The site on LpqH, a mycobacterial lipoprotein, poses a problem of mixed chemistry. Its strands and loops set greasy leucine and phenylalanine side chains among polar and charged groups, so a binder has to cover hydrophobic surface while finding partners for the polar atoms it shields from water.

Target sequence: MPPGTAQVTINDHALPETHAVKCVPMGSLTAVTTGDSAVGTNAFVSNESALTAKSVNISNLGGFTGSFADGLQGAAGVTLQGYTYTIRGRAEGFDTDNASLRAVGTFTIKVAC

Starting nanobody (VHH): DVQLVESGGGLVQAGGSLRLSCAASGFTFRDYRMYWGRQAPGKGREWVSGISGDGSTTAYASSVKGRFTISRDNAKNTLYLQMNNLKPEDTALYYCVKWGYRYIPEIKFRILIEYWGQGTQVTVSS

Here is the predicted structure of the unmutated complex.
């Protein structure tokens, strides 16, 4: 993938490629953001030992809002190929348009930093 | 300091009724959608019902629709679940649930998390 691009898939629906990408190193953590706080994703990955996903927030993508947080809810893994992260898992959340409906959101976030 | 305290559980015969309550504090109750969840012994957590902040929209799991009614009293900061025609498979620990942001010190960031109360036991005998 070209640097500065991302592709997000929510519940098996691939969303349009985006260039709204931000990758910020923070010691052993990297903050990976797609979109913005209203419509997008934010993830923290750690390389302190093995590469691991610590959190994923999903805001109003594919009709889903929810999160994965290591040790608290959901599940996720991360791989790195070249400069492209692939963060895949499932988040607990709700249907953004009908928030009385709790949902599980599967996700694949590919981000070329 | 979100606090959710459930009450009203107990032992009841099949076909009977119970009304659960959840006292909420530590947030502006009327602004938040609320949920009931449950967990039967040896099973995963199951969503039961949800209600909007003003109470205008509700949703139910198919297993309880027509038998359970969610409601809220925003003046009393209280969520309710009226459970009618109870069945043995309704036996579970019932939880009041709210979504909220939780600060995670490891990443120095807030993340959206489900808050579950302590639970109230409902046991339905056959």
């Amino acid at each position: 993938m070209p640097p500065g691009t991302a592709q997000v898939t929510i519940n098996d629906h691939a969303l349009p490629e985006t260039h709204a990408v931000k990758c910020v190193p923070m010691g052993s953590l990297t903050a990976v953001t797609t979109g913005d706080s209203a419509v997008g994703t934010n993830a923290f990955v750690s390389n302190e030992s093995a590469l691991t996903a610590k959190s994923v927030n999903i805001s109003n993508l594919g009709g889903f809002t929810g999160s994965f947080a290591d040790g608290l809810q959901g599940a996720a893994g991360v791989t790195l190929q070249g400069y492209t992260y692939t963060i895949r898992g499932r988040a607990e959340g709700f249907d953004t348009d009908n928030a009385s409906l709790r949902a599980v959101g599967t996700f694949t976030i590919k981000v070329a930093c | 300091d979100v606090q959710l305290v459930e009450s009203g559980g107990g032992l009841v015969q099949a076909g009977g009724s119970l009304r659960l309550s959840c006292a909420a504090s530590g947030f502006t109750f009327r602004d938040y959608r609320m949920y009931w969840g449950r967990q039967a012994p040896g099973k995963g957590r199951e969503w039961v019902s949800g209600i909007s902040g003003d109470g205008s929209t509700t949703a139910y799991a198919s297993s309880v629709k027509g038998r359970f009614t969610i409601s809220r009293d925003n003046a009393k900061n209280t969520l309710y679940l009226q459970m009618n025609n109870l069945k043995p498979e309704d036996t579970a620990l019932y939880y009041c649930v709210k979504w909220g942001y939780r600060y995670i010190p490891e990443i120095k960031f807030r993340i959206l998390i489900e808050y579950w109360g302590q639970g109230t036991q409902v046991t339905v005998s056959s």

All structures and binding effects here are computed estimates that await experimental testing. Numbering runs sequentially along each chain, without an antibody scheme.

At the start, the binder's CDR3 loop lies across the target's strands, reaching Phe44, Lys54 and Ser67, while CDR1, CDR2 and framework Trp47 meet the target loop from Ala99 to Arg102. Every swap is made in the binder and judged against the working design, the best one so far.

## Design 1: positions 52 and 99

Swapping Ser52 to Gln and Trp99 to Phe is expected to help, and both enter the working design. In CDR3, Phe99 keeps the tryptophan's contacts with target Glu92, Gly93 and Phe94 and adds Arg102. Position 52, in CDR2, stays peripheral, while binder Arg110 gains a backbone hydrogen bond to target Asn57. The smaller ring may fit more easily, though neither swap is tested alone.

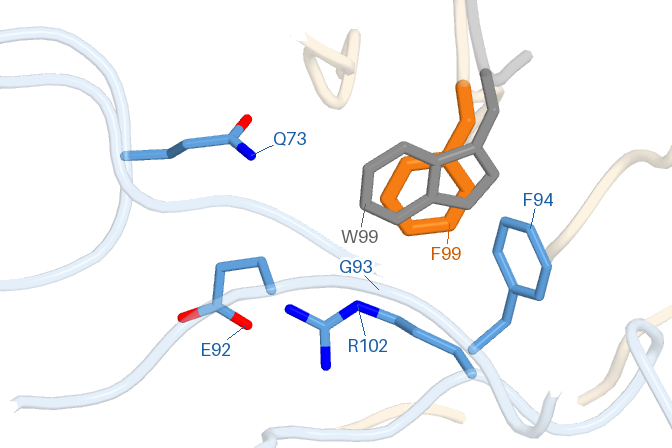
Trp99 to Phe, with the old side chain gray, the new one orange, and target residues including Glu92, Phe94 and Arg102 blue. Each close-up shows one of several predicted models, with close polar atoms joined by dashes; some don't hold up in repeat predictions, and the text doesn't count them.

## Design 2: positions 109 and 113

Phe109 to Trp with Ile113 to Tyr is expected to hurt, so neither is kept. In the working design, Phe109 rests against target Asn42 and Phe44, and Ile113 against Leu72 and Gln73. The larger CDR3 side chains may crowd the interface, but the variant cannot be placed reliably enough to tell.

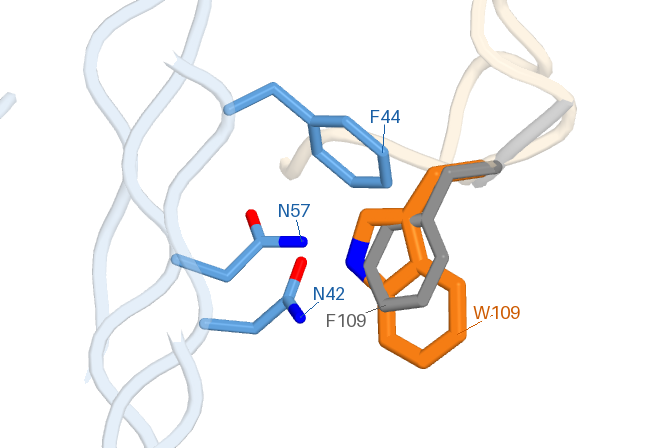
Phe109 to Trp beside target Asn42, Phe44 and Asn57.

## Design 3: positions 52 and 108

Together, Gln52 to Asn and Lys108 to Pro are expected to help, and both are carried forward. Asn52 makes a backbone hydrogen bond to target Ser100, which glutamine only brushes. Pro108 lies against target Phe44, whereas lysine has no lasting partner, and proline may also stiffen CDR3 usefully. These gains seem to outweigh binder Ile113 loosening from target Leu72.

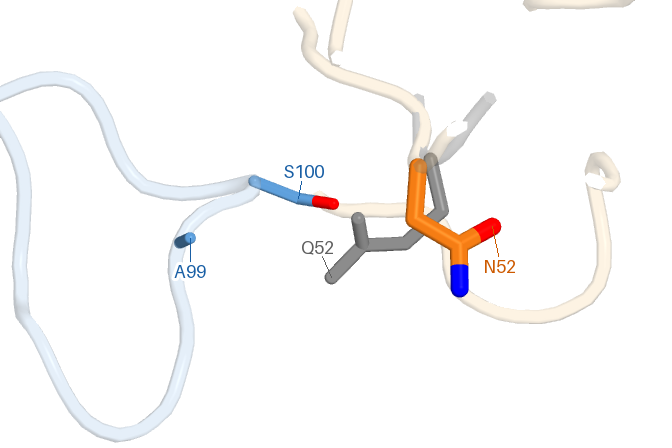
Gln52 to Asn beside target Ala99 and Ser100.

## Design 4: position 112

On its own, Leu112 to His is expected to hurt badly and is dropped. Leu112 ties CDR3 to target Asn57, Ser67 and Gln73 through backbone hydrogen bonds while covering Thr65 and Gly66. The variant has no dependable modelled position. Histidine offers the same backbone, so its polar, flat ring probably fails to fit where leucine sits.

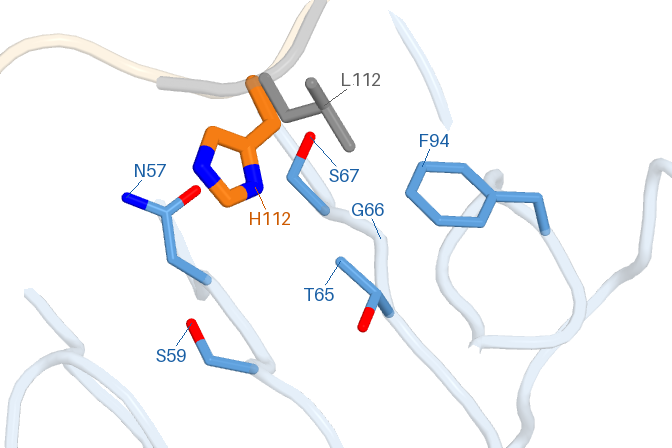
Leu112 to His among target Asn57, Thr65, Gly66, Ser67 and Phe94.

## Design 5: positions 57 and 107

Thr57 to Ser plus Ile107 to Leu is expected to hurt greatly, and the working design stands. Binder position 57 keeps its backbone hydrogen bond to target Ser100, and Leu107 meets target Leu29, Phe44 and Lys54 as isoleucine does. Binder Glu114 loses its packing against target Arg102, but the contacts otherwise leave so large a setback unexplained.

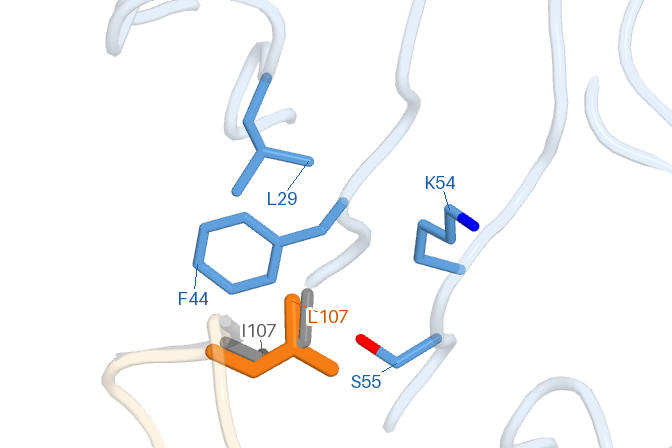
Ile107 to Leu near target Leu29, Phe44 and Lys54.

## Design 6: positions 112 and 113

Changing Leu112 to Ser and Ile113 to Gly is expected to hurt severely, and both are discarded. Leu112 normally covers target Thr65 and Gly66, with Ile113 skimming Ala69, Leu72 and Gln73. No trustworthy arrangement emerges for the variant. Removing hydrophobic bulk and adding glycine's flexibility plausibly unsettles this hydrogen-bonded stretch of CDR3.

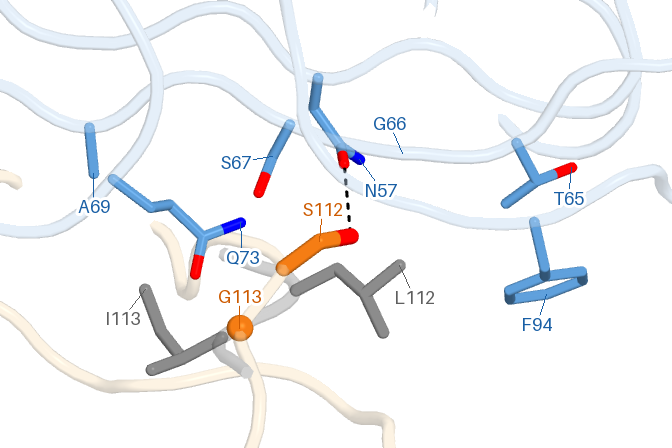
Leu112 to Ser and Ile113 to Gly near target Asn57, Ser67, Ala69 and Gln73.

## Design 7: positions 108 and 109

The pairing of Pro108 to Tyr and Phe109 to Tyr is expected to hurt a great deal and is not adopted. Tyr108 gives up proline's contact with target Phe44, while Tyr109 still meets Asn42 and Phe44. Binder Ile113 settles onto target Gln73, and binder Glu114 stops packing against Arg102. Either the missing proline or the added hydroxyl at 109 could be costly.

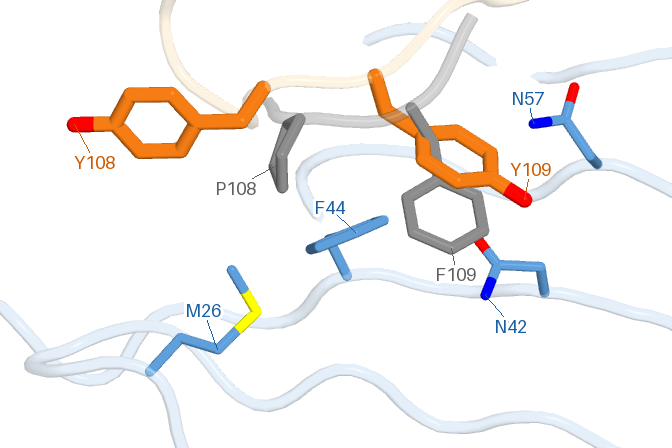
Pro108 to Tyr and Phe109 to Tyr beside target Met26, Asn42 and Phe44.

## Design 8: positions 107 and 113

Ile107 to Leu, now with Ile113 to Val, is expected to hurt substantially, so both isoleucines stay. Leu107 holds target Phe44 and Lys54 but loses Leu29, Val113 remains marginal, and binder Glu114 again loses its packing with target Arg102. Since both Leu107 designs fare poorly, isoleucine's branching may matter here, although each carries a second swap.

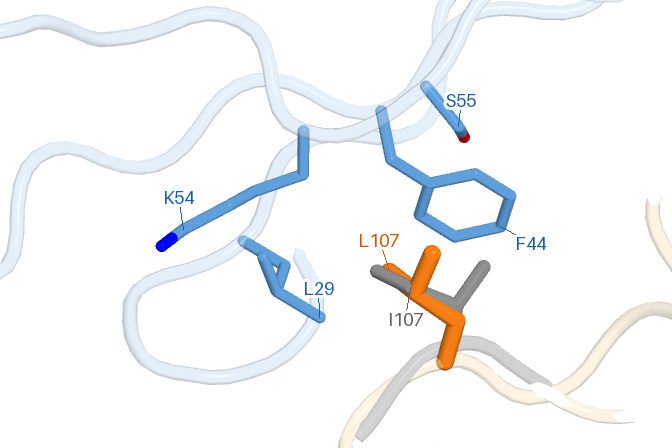
Ile107 to Leu with target Leu29, Phe44, Lys54 and Ser55.

## Design 9: positions 99 and 101

Combining Phe99 to Leu with Tyr101 to Ser is expected to hurt, and neither is retained. Phe99 spans target Glu92, Gly93, Phe94 and Arg102, whereas leucine reaches only Phe94, suggesting that a flat ring covers this surface better. Ser101 loses a faint touch on target Thr65. Binder Ile113 gains packing with target Gln73, but binder Ile107 and Glu114 lose theirs with Leu29 and Arg102, respectively.

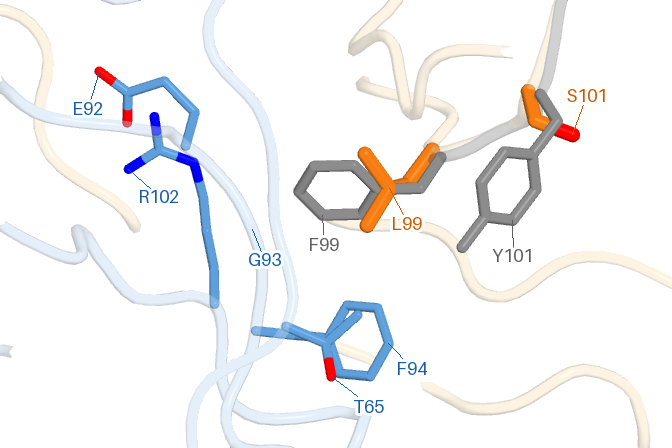
Phe99 to Leu and Tyr101 to Ser near target Thr65, Glu92, Phe94 and Arg102.

## Design 10: positions 104 and 107

Ile104 to Phe and Ile107 to Val are jointly expected to hurt sharply, leaving the working design unchanged. Phe104 leans on target Leu72, which isoleucine only grazes. The shorter Val107 keeps target Phe44 but loses Leu29 and Lys54. That lost reach is a likely cause, though the ring at 104 may contribute.

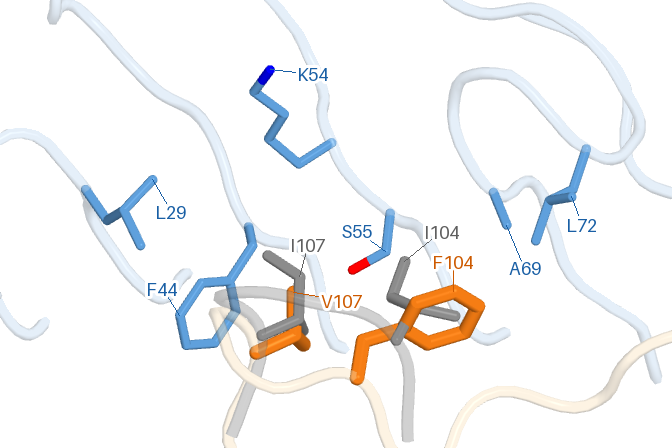
Ile104 to Phe and Ile107 to Val near target Leu29, Phe44, Lys54 and Leu72.

## Design 11: positions 57 and 104

Swapping Thr57 to Ile and Ile104 to Tyr is expected to hurt greatly, and both are set aside. Ile57 preserves the backbone hydrogen bond to target Ser100. Tyr104 turns light contact into packing against target Ala69 and Leu72 and hydrogen-bonds to the Asp70 backbone. Binder Ile113 also gains Leu72, while binder Glu114 loses its packing with target Arg102. These mostly richer contacts do not explain the result.

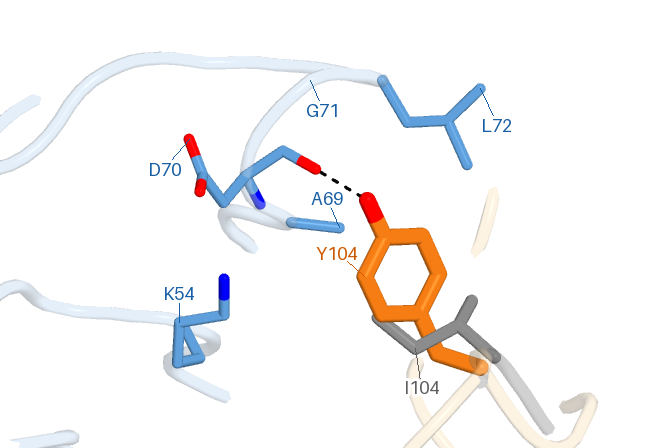
Ile104 to Tyr beside target Ala69, Asp70 and Leu72.

## Design 12: positions 108 and 113

Pro108 to Gly with Ile113 to Leu is expected to hurt badly and goes no further. Beforehand, Pro108 sits on target Phe44 and Ile113 lies loosely near Ala69, Leu72 and Gln73; afterward, the binder's placement is uncertain. Trading the most constrained residue for the most flexible could disorder CDR3, and the leucine's share cannot be separated here.

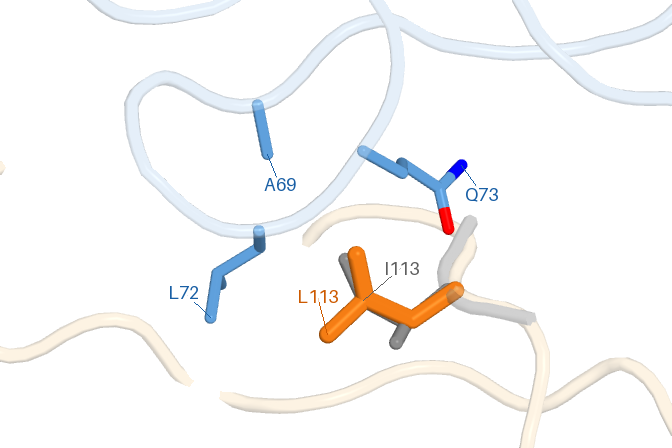
Ile113 to Leu near target Ala69, Leu72 and Gln73.

## Design 13: positions 35 and 104

Made together, Tyr35 to Leu and Ile104 to Tyr are expected to hurt severely, so neither stays. In CDR1, Tyr35 hydrogen-bonds to the backbone of target Ala99 and lies against Ala99, Ser100 and Arg102, while binder Ile104 is peripheral. A leucine side chain cannot supply that bond. However, the variant's contacts are unresolved, and Tyr104 also appears in an earlier poor design.

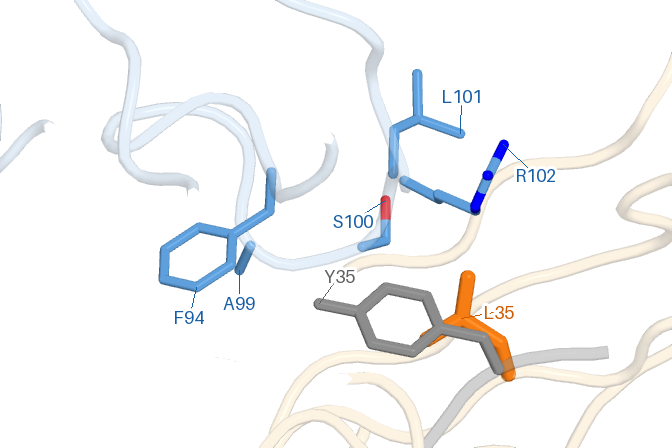
Tyr35 to Leu beside target Ala99, Ser100 and Arg102.

## Design 14: position 33

The single swap Arg33 to Ile is expected to help and joins the working design. Arginine at this CDR1 position contacts target Phe94 and Ala99, and isoleucine only Ala99, so added contact is not the explanation. A compact hydrophobic side chain may suit these nonpolar neighbors better than a flexible, charged one that is costly to remove from water.

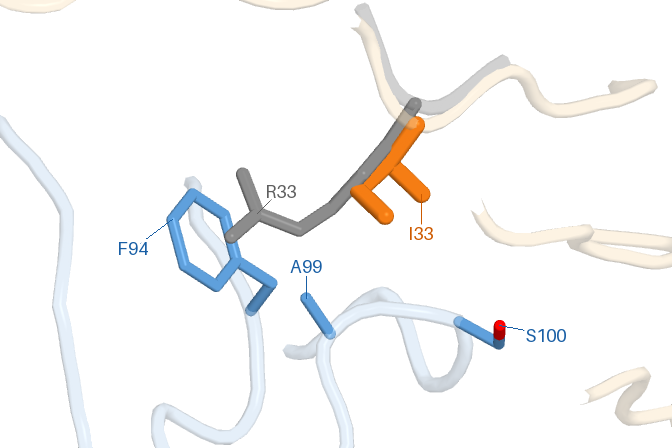
Arg33 to Ile near target Phe94, Ala99 and Ser100.

## Design 15: positions 35 and 113

Tyr35 to Arg with Ile113 to Leu is expected to help, and both are kept. The hydrogen bond from position 35 moves from the backbone of target Ala99 to that of Gly93, although Arg35 sits near the like charge of target Arg102. Leu113 presses on target Gln73, which isoleucine only skims.

Elsewhere, binder Ile33 gains target Phe94 and binder Ile104 gains Leu72, while binder Trp47 loses Leu101. Binder Asn52 and Thr57 lose their backbone hydrogen bonds to target Ser100, but Thr57 forms a different bond to it. The benefit may come from this wider resettling.

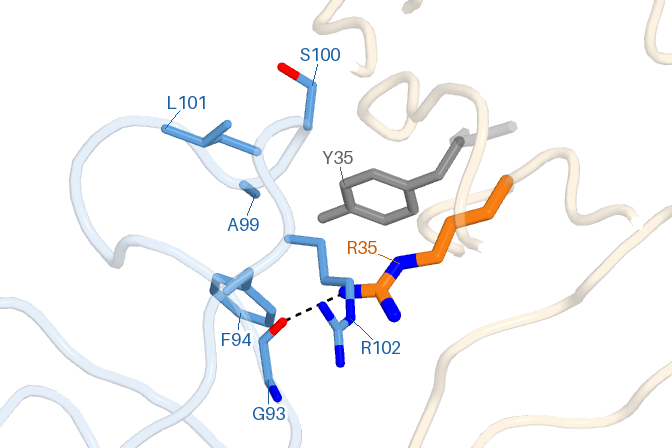
Tyr35 to Arg beside target Gly93, Ala99 and Arg102.

## Design 16: positions 35 and 57

Returning Arg35 to Tyr while changing Thr57 to Trp is expected to hurt greatly, so the working design holds. Tyr35 bonds to the backbone of target Ala99 instead of Gly93. Trp57 replaces threonine's hydrogen bonds to target Asn98 and Ser100 with a backbone bond to Ser100, and binder Ile33 loses target Phe94. Binder Trp47 regains target Leu101, and target Arg102 gains packing from binder Phe99 and a salt bridge from Glu114, apparently without compensating.

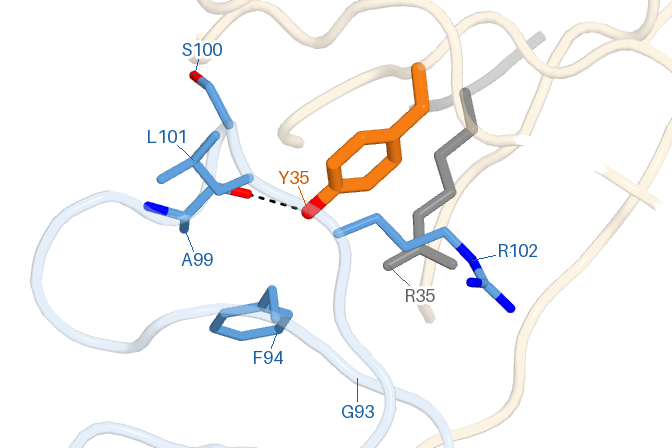
Arg35 to Tyr near target Gly93, Ala99, Ser100 and Arg102.

## Design 17: positions 59 and 112

Ala59 to Pro plus Leu112 to Lys is expected to hurt severely, and neither is kept. Ala59 in CDR2 nestles against target Ser100 and Leu101, and Leu112 covers Thr65, Gly66 and Phe94 alongside its backbone bonds. The variant cannot be positioned with confidence. Burying a charge at 112 would fit the other setbacks there, though proline could also distort CDR2.

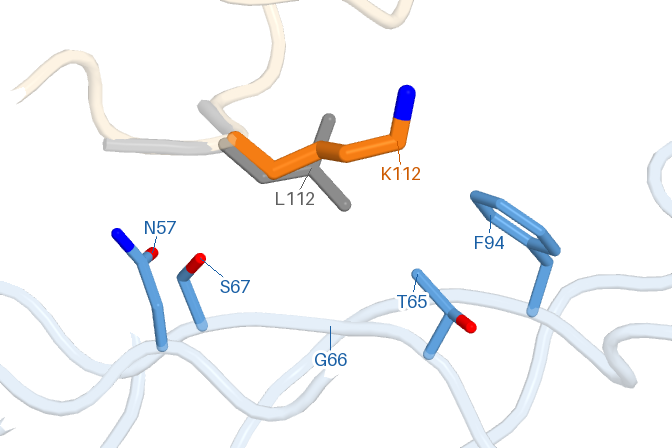
Leu112 to Lys among target Asn57, Thr65, Gly66, Ser67 and Phe94.

## What the predictions favor

Design 15 is the best overall, with a confidently modelled interface and far better predicted binding than the start. It carries Arg33 to Ile, Tyr35 to Arg, Ser52 to Asn, Trp99 to Phe, Lys108 to Pro and Ile113 to Leu.

Final sequence: DVQLVESGGGLVQAGGSLRLSCAASGFTFRDYIMRWGRQAPGKGREWVSGINGDGSTTAYASSVKGRFTISRDNAKNTLYLQMNNLKPEDTALYYCVKFGYRYIPEIPFRILLEYWGQGTQVTVSS

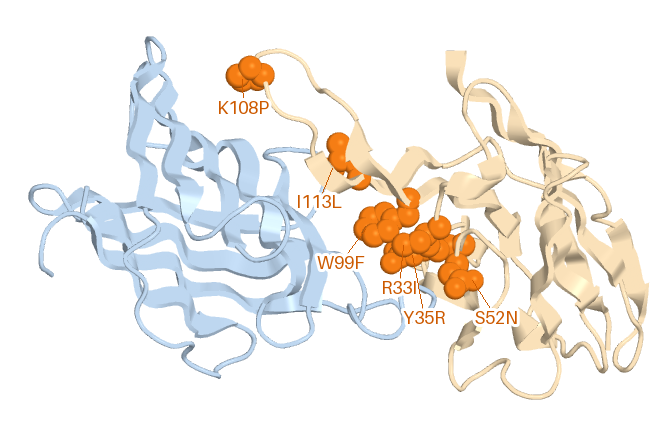
The final complex, with the target pale blue, the binder pale orange and side chains that differ from the start as orange spheres.

The predictions favor a CDR3 that combines backbone hydrogen bonds with closely fitted hydrophobic side chains. Binder Arg110, Leu112 and Glu114 between them bond to target Asn57, Ser67 and Gln73, while binder Ile107, Pro108 and Phe109 gather around target Phe44. Leucine at 112 has direct support from a lone swap; the preferences for isoleucine at 107, proline at 108 and leucine at 113 rest on paired swaps.

Against the target stretch from Glu92 to Arg102, the favored binder has a compact hydrophobic residue at 33, phenylalanine at 99, threonine at 57 and a side chain at 35 that can hydrogen-bond to the target backbone, arginine in the best design.

The predictions argue against polar or charged residues at binder position 112 and, less directly, against glycine at 108 or 113, aromatic rings at 104 and larger rings at 109. Neither a conservative swap nor an extra contact is enough to expect better binding at this site.